The target is the mRNA m(6)A methyltransferase of Oxytricha trifallax.

Target sequence: MRRSNKNSYQYQGCIKDQSMWNQIFSDHQVNELGNLFDAIVMDPPWNDTACKLGYQILKDIEIFKNIPIQKLQKNGYLFIWITNLKLESCLEYLKSIGYKRAEILTWVKLNEDKTLHSRIGFDLRHVTEFCVVARPDNKFSELKRISFTHNVPNIIISPVRLVSQKPYQLYEYIEQLLPNRKYAEIFGRPHNHRPYWTTIGNEAIYFLNGQPSKVNKQ

Starting nanobody, numbered sequentially rather than by an antibody scheme: QVQLQESGGGLVQAGGSLRLSCAASGTIANISRMGWYRQAPGKERELVASIFRNGYPDYADSVKGRFTISRDNAKNTVYLQMNSLKPEDTAVYYCAVNELDDDSDDSDYLYWGQGTQVTVSS

The two are predicted to dock like this:
């Protein structure tokens, strides 16, 4: 695939950094659907400590309050990596921003030798991770929703990568579901240099027009 | 399944203010977006403002800077503060509420209040 340097951006900063968000809003144009990005992937730094559910929900919602979803897209899709303990928090967050869970994508994790990558959970051994696929309500909006192509399965079976990395197959799935669009990853890592992808996170390298640039100072 | 009770309309001189309120009751657990439409005589119903459960507002261009939408999630009530009213704001104002059904797309509903008259005299 030919990568276009003009359409790959990276933004370094905390989600609480309004100057970072303002730069993103200035650098990108809203499209005919009301979106800066038609798909947004999130891998939130969930609080994985054993906590009461109520405490976890409040803390997770506080993290999410600083992500301006409604400014980033009006008629697009969210892809949110979750853990087993975070499903309820994720659904409450989605409801609070006018989004509805549409699908759940399952990642079956493998070792290098193609055996299942197993970790001890509370009651079972865990070999999967989940990505919630969500879309906005369409009752208040007159904008037409993007149609998925319906050409990918709800499962990824692939080896684990470096620490905390999610499978690159998700990005390929999104590009197949929503071809010729603009995409974003929040809490992203600097190693993602895909054309038409904007990476937002503490380790992101700032690219303008697809060219590397110096990390912006505070 | 969702019932809406609107209040706060009336007659006001141009430049004046009114505050509308709308309380939702019934099956309210999945209410996400609440807002206001209006319909002037001989015109189509138009969206005025809406607000998500997280507090993010959206406004029609014609009312930005003059109207403020807010909601009290504990009371399931939405408010529209209308300042600097103009005669062209004269309309029946309708509360609207979106209920999201977790089970399917085609179960989502938009519920309507009965409307409250706002009249702005010159």
């Amino acid at each position: 695939m030919r990568r276009s340097n003009k359409n790959s951006y990276q933004y370094q900063g905390c989600i609480k950094d309004q100057s970072m968000w303002n730069q993103i809003f200035s650098d990108h144009q809203v499209n005919e659907l009301g979106n800066l990005f038609d798909a947004i992937v999130m891998d939130p730094p969930w609080n994985d400590t054993a906590c009461k559910l109520g405490y976890q929900i409040l803390k997770d919602i506080e993290i999410f309050k600083n992500i301006p979803i409604q400014k980033l897209q009006k008629n697009g899709y969210l892809f949110i990596w979750i853990t087993n303990l975070k499903l309820e928090s994720c659904l409450e967050y989605l409801k609070s921003i006018g989004y509805k869970r549409a699908e759940i994508l399952t990642w079956v994790k493998l070792n290098e030798d193609k055996t299942l990558h197993s970790r001890i959970g509370f009651d079972l051994r865990h070999v999967t991770e989940f990505c919630v696929v969500a879309r906005p309500d369409n009752k208040f909006s007159e904008l037409k929703r993007i149609s998925f192509t319906h050409n990918v399965p709800n499962i990824i079976i692939s080896p684990v990568r470096l620490v905390s990395q999610k499978p690159y197959q998700l990005y390929e799935y999104i590009e197949q579901l929503l071809p010729n669009r603009k995409y974003a990853e929040i809490f992203g890592r600097p190693h993602n240099h895909r054309p038409y992808w904007t990476t937002i996170g503490n380790e992101a390298i700032y690219f303008l027009n697809g060219q590397p640039s110096k990390v912006n100072k505070q | 399944q969702v019932q809406l009770q609107e209040s706060g309309g009336g007659l006001v001189q141009a430049g004046g203010s009114l505050r509308l309120s709308c309380a939702a009751s019934g099956t309210i657990a999945n209410i996400s977006r609440m807002g206001w439409y209006r319909q002037a005589p001989g015109k189509e119903r138009e969206l005025v403002a809406s607000i998500f459960r997280n507090g993010y507002p959206d406004y029609a261009d014609s009312v930005k800077g003059r109207f403020t939408i807010s909601r009290d999630n504990a009371k399931n009530t939405v408010y529209l503060q209308m300042n600097s009213l103009k005669p062209e704001d004269t309309a029946v104002y309708y509360c609207a509420v979106n209920e999201l059904d977790d089970d399917s797309d085609d179960s989502d509903y938009l519920y309507w209040g009965q409307g409250t008259q706002v009249t702005v005299s010159s």

All structures and effects on binding described here are computed predictions, not laboratory measurements.

The first candidate makes the change S104P in the nanobody's CDR3, where the serine has a backbone hydrogen bond to the target's K100. It comes out behind the starting design in the prediction, and the model cannot place it on the target with confidence. Proline has no amide hydrogen and restricts the backbone, so it may disturb the local shape that supports this bond. The starting design remains the incumbent.

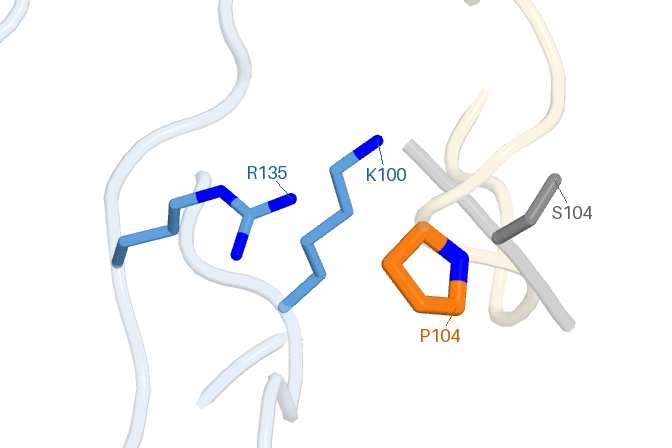
S104P near target K100 and R135, with the old side chain gray, the new one orange and target residues blue. Each close-up shows one of several predicted models, with close polar atoms joined by dashes; the text follows the consensus of the predictions, so the two can differ.

Next is G35N in CDR1, at a glycine that only grazes the target's F140. This candidate falls behind in the prediction and has no reliable pose. Binder R33, Y37, L47, S50, A96, N98 and L110 all gather around F140, and the missing side chain at 35 plausibly leaves room for the ring among them.

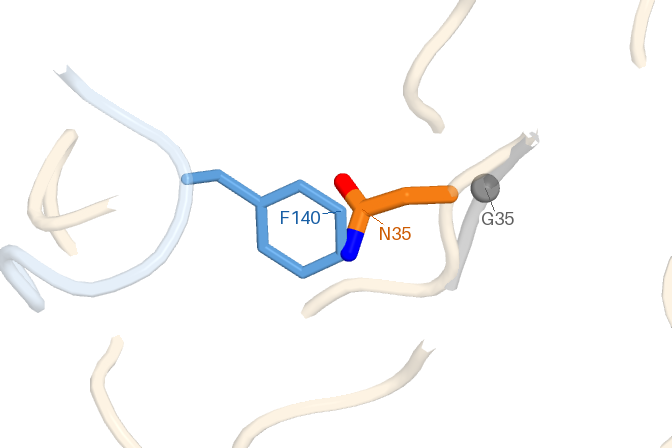
G35N overlaid on the earlier design's pose, with target F140.

R33H alters another CDR1 residue, an arginine that rests against target F140. The prediction puts it behind the incumbent, without a convincing placement. Histidine is shorter and stiffer, and may be unable to lie along the ring as arginine does.

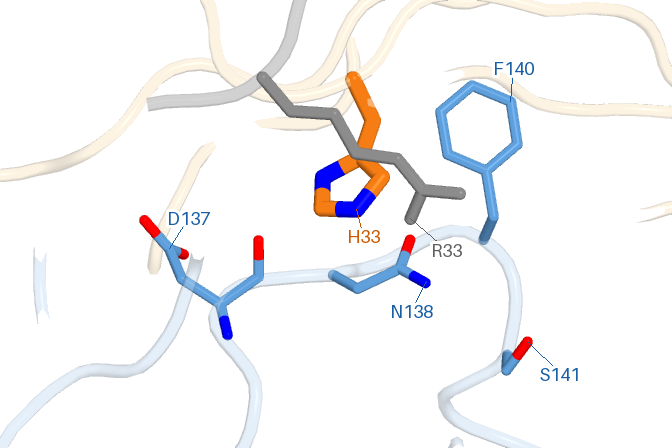
R33H with target D137, N138, F140 and S141.

D108S replaces a CDR3 aspartate that packs against target K100 and K139 and forms a salt bridge with K100. The candidate comes out ahead in the prediction and becomes the incumbent. The serine hydrogen-bonds to target D137 and makes a backbone hydrogen bond to K139, while framework Y37 gains a bond to the backbone of F140. Binder D102 loses its backbone bond to target R101, and binder D105 its salt bridge with R135. The likely advantage is that a small hydroxyl can partner D137, whereas a carboxylate would repel it. That appears to be worth more than the salt bridges given up.

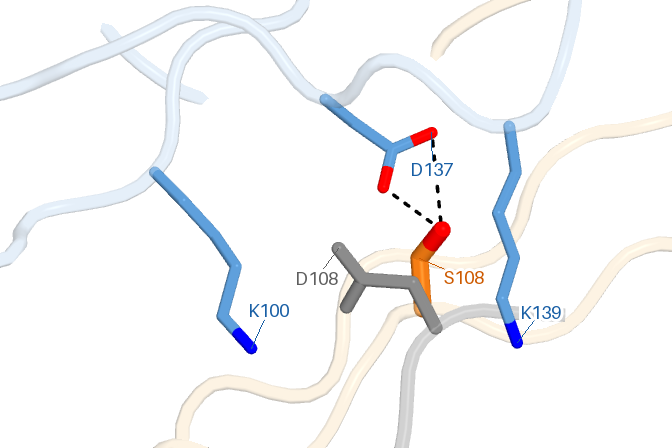
D108S with target K100, D137 and K139.

The following candidate combines I28T in CDR1 with L100I and D101S in CDR3. Binder I28 has no persistent contact, L100 lies against target K95 and D137, and D101 has a backbone hydrogen bond to target K100. Together they finish ahead in the prediction, and all three are carried forward. T28 stays clear of the target, I100 packs against G98, K100 and D137, and S101 only brushes K100. Binder S108 now leans on K139, although its backbone bond to that lysine goes, as do the bonds from binder S32 to G98 and from S104 to K100. The branched isoleucine may fit this surface better, or one acid fewer may suit the crowded charges of the loop, but the credit cannot be divided among the changes.

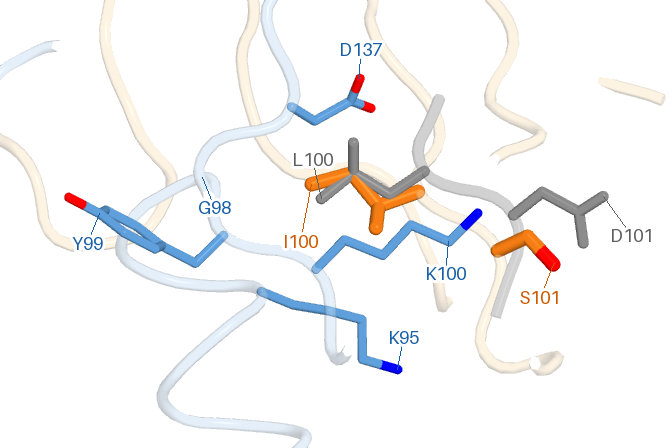
L100I and D101S with target K95, G98, Y99, K100 and D137.

D105L puts a hydrophobic residue at a CDR3 position that now makes a backbone hydrogen bond to target K100. In the prediction it draws about level with the incumbent, which is kept. The leucine hardly reaches K100, and binder I100 loses contact with D137. In exchange, binder R33 and N98 pick up contacts with target N138, and Y56 hydrogen-bonds to K74. Gains and losses seem to cancel, which suggests that the acid at 105 is not essential.

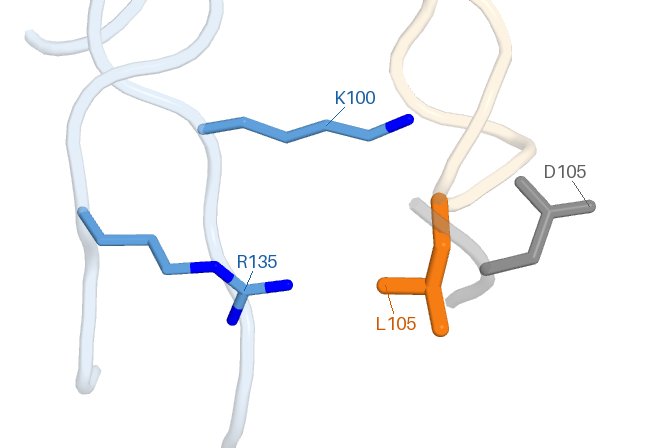
D105L with target K100 and R135.

S104P is now tried on the current incumbent, in which the serine has no lasting contact with the target. The candidate comes out ahead in the prediction and takes over. The proline packs against target R101 and binder D103 gains a backbone hydrogen bond to K100, although binder D102 comes close to the like charge of target E92. The same change fell behind when S104 was itself bonded to K100. With that bond already gone, proline presumably has less to disrupt and can stiffen the loop in a useful shape. A change rejected in one background can be worth revisiting once its neighbors differ.

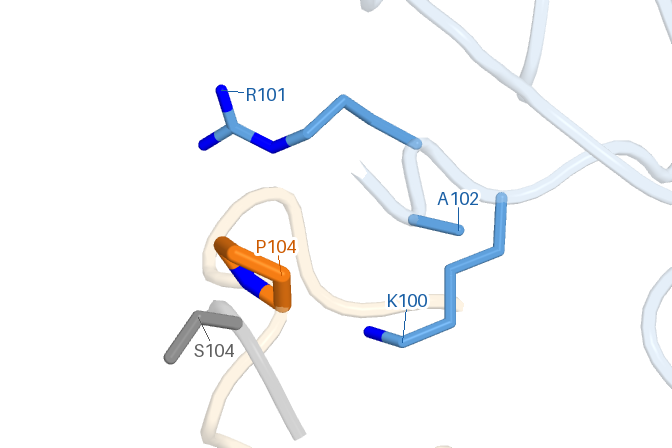
S104P with target K100, R101 and A102.

Then come D58E in CDR2 and N98L and E99W in CDR3, all in one candidate. Binder D58 and E99 have no regular partners on the target, while N98 hydrogen-bonds to D137 and packs against F140. The prediction leaves this set far behind. E58 reaches a salt bridge with target K74, but L98 only skims D137 and W99 finds no steady contact. Binder R53 loses its bond to the backbone of E92, and D102 moves away from L91 and E92. The lost hydrogen bond at 98 is a natural suspect, though this candidate alone cannot single it out.

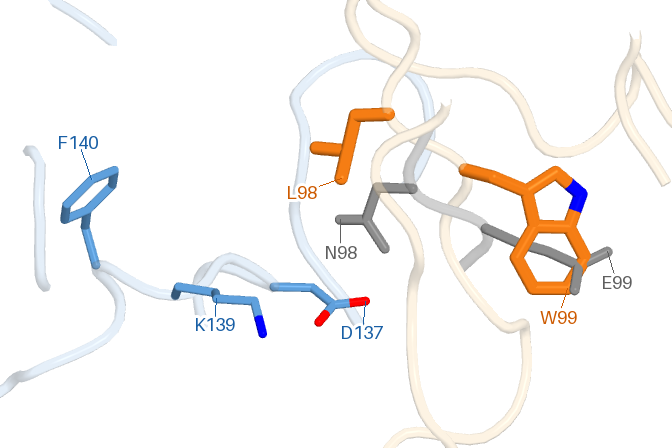
N98L and E99W with target D137, K139 and F140.

N98L by itself tests the asparagine that links target D137 and F140. It too lands far behind in the prediction, and no dependable pose emerges. Leucine is similar in size but cannot donate a hydrogen bond from its side chain, so it would leave the D137 carboxylate facing hydrocarbon. This change could account for the previous result, which therefore says little about D58E or E99W.

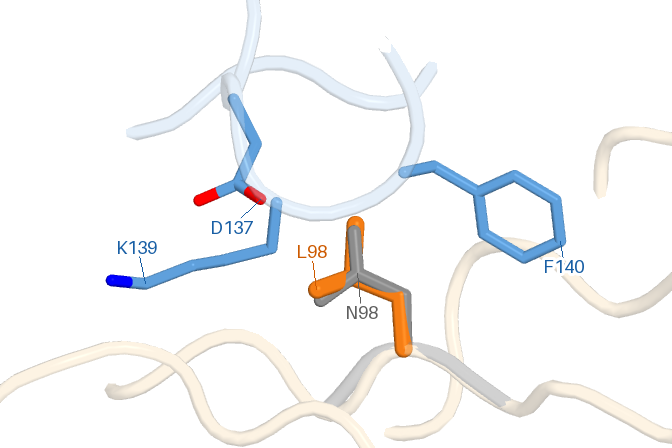
N98L overlaid on the earlier design's pose, with target D137, K139 and F140.

I100K introduces a positive charge where the CDR3 isoleucine sits against target K95, G98, K100 and D137. The candidate trails far behind in the prediction, with its position on the target unresolved. A lysine might pair with D137, but it would also lie between two target lysines. Repulsion and the loss of compact hydrophobic packing probably dominate.

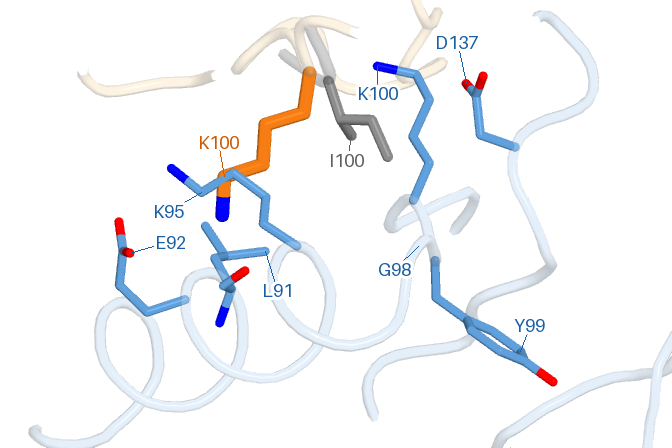
I100K overlaid on the earlier design's pose, with target L91, E92, K95, G98, Y99, K100 and D137.

S107P places a second proline in CDR3, at a serine with no consistent target contact. The prediction has it behind by a wide margin and offers no trustworthy pose. Lost contacts do not explain this. The loop may need a backbone conformation here that proline forbids, perhaps to present the neighboring S108 to target D137.

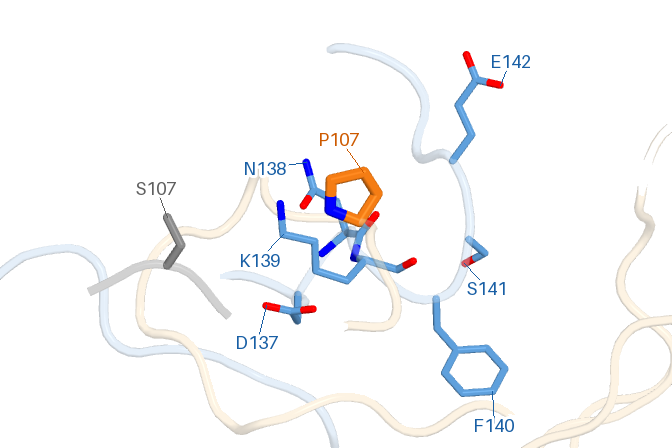
S107P overlaid on the earlier design's pose, with target D137, N138, K139, F140, S141 and E142.

G35A adds just a methyl group to the CDR1 glycine at the edge of target F140. It comes out far behind in the prediction, and the model fails to settle on a complex. Asparagine also fell behind here, so polarity alone is an unlikely explanation. Either the space beside the ring is too tight for a side chain or the backbone needs glycine's freedom.

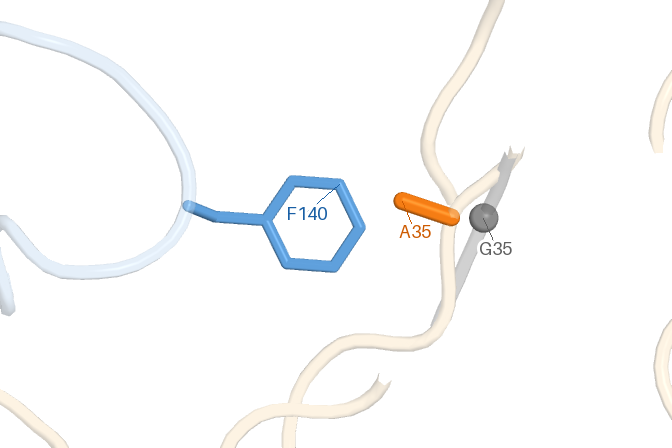
G35A overlaid on the earlier design's pose, with target F140.

Another candidate changes three CDR3 residues: V97I, D102T and S108D. Binder V97 just touches target F140. D102 packs against L91, sits near E92, forms a salt bridge with K95 and has a backbone hydrogen bond to R101, while S108 bonds to D137 and rests on K139. The combination ends up far behind in the prediction. I97 remains peripheral, and T102 keeps only a faint contact with R101. D108 recovers the salt bridge with target K100 but puts its charge next to D137. Binder S32 regains its bond to the G98 backbone, while R53 and D103 lose theirs to E92 and K100. The return of the acid at 108 probably contributes, given the earlier gain from D108S, but the contacts lost at 102 may matter as much.

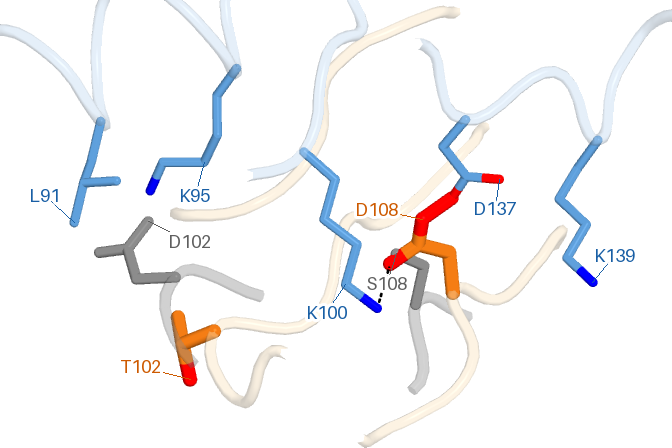
S108D and D102T with target L91, K95, K100, D137 and K139.

G35R, F52Y and S108R together enlarge one residue in each CDR. Binder G35 borders target F140, F52 packs against Q70, I97 and G98, and S108 engages D137 and K139. In the prediction this candidate drops far behind and cannot be docked with confidence. Arginine at 35 could be enough, since even alanine is poorly tolerated there. The other two changes cannot be judged separately.

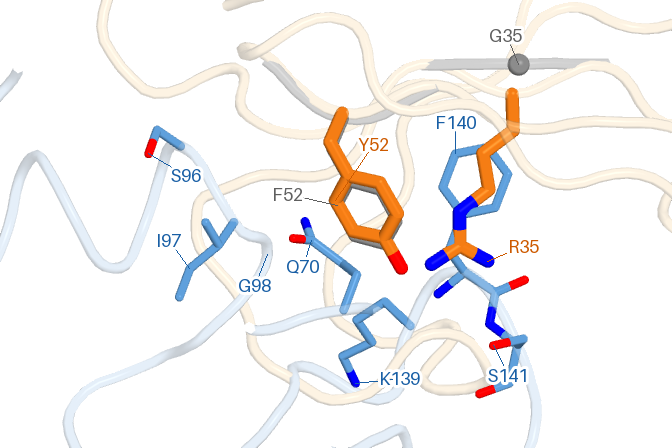
F52Y and G35R overlaid on the earlier design's pose, with target Q70, S96, I97, G98, K139, F140 and S141.

R33L revisits the CDR1 arginine, which in this incumbent both packs against target F140 and hydrogen-bonds to S141. The result is far behind in the prediction, with no well-defined pose. Leucine offers hydrophobic surface but has neither the reach nor the polar tip. Taken with the histidine result, this suggests that the site favors arginine's long chain and flat guanidinium group.

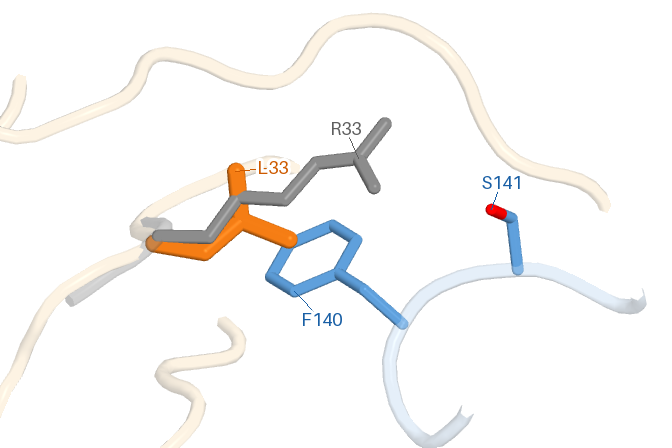
R33L overlaid on the earlier design's pose, with target F140 and S141.

P104T replaces the CDR3 proline that lies against target R101. The prediction places the candidate far behind. Threonine makes only glancing contact with K100 and R101, binder D102 comes away from L91, and binder L110 from K139. Losses on both sides of the change fit the idea that, in this background, proline organizes the loop as well as touching the target.

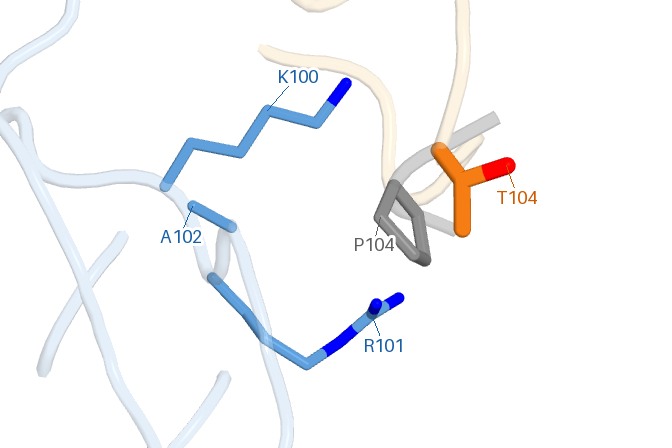
P104T with target K100, R101 and A102.

S108Y keeps a hydroxyl but mounts it on a large ring, in place of the CDR3 serine that bonds to target D137 and packs against K139. It comes out far behind in the prediction, and its placement is uncertain. The ring probably crowds the site and holds the hydroxyl too far out to reach D137 as serine does.

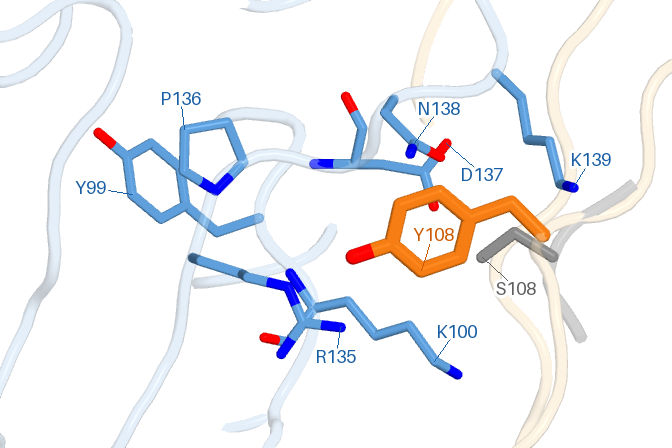
S108Y overlaid on the earlier design's pose, with target Y99, K100, R135, P136, D137, N138 and K139.

The best design overall carries I28T, L100I, D101S, S104P and D108S. It comes out far ahead of the starting nanobody in the prediction, with moderate confidence in the modelled interface.

Final sequence: QVQLQESGGGLVQAGGSLRLSCAASGTTANISRMGWYRQAPGKERELVASIFRNGYPDYADSVKGRFTISRDNAKNTVYLQMNSLKPEDTAVYYCAVNEISDDPDDSSYLYWGQGTQVTVSS

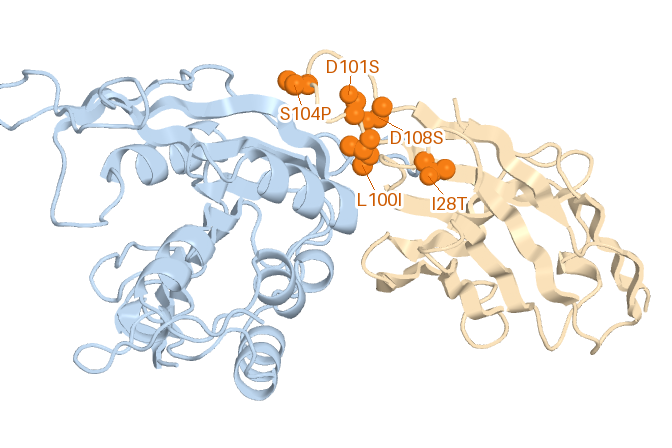
The final complex, with the target pale blue, the binder pale orange and the side chains that differ from the start as orange spheres.

The predictions favor a binder that encloses target F140, using R33, Y37, L47, S50, A96, N98 and L110, with glycine at 35 and arginine's length at 33. Beside it, target D137 is best served by small, neutral hydrogen-bond donors, N98 and S108. On the target's helix around K95, binder N30, S32, R53 and N54 supply polar contacts, while F52 and Y56 pack near Q70. These contacts persist from start to finish, though none is tested by a single change.

Along target K100 and R101, the model prefers a CDR3 that offers backbone hydrogen bonds, a compact hydrophobic residue at 100 and proline at 104, the last only once the surrounding loop has changed. It disfavors a side chain at 35, histidine or leucine at 33, leucine at 98, lysine at 100, proline at 107, and an acid or a bulky ring at 108. Although this surface is rich in lysines, a close fit around F140 and D137 appears to count for more in the predictions than additional salt bridges.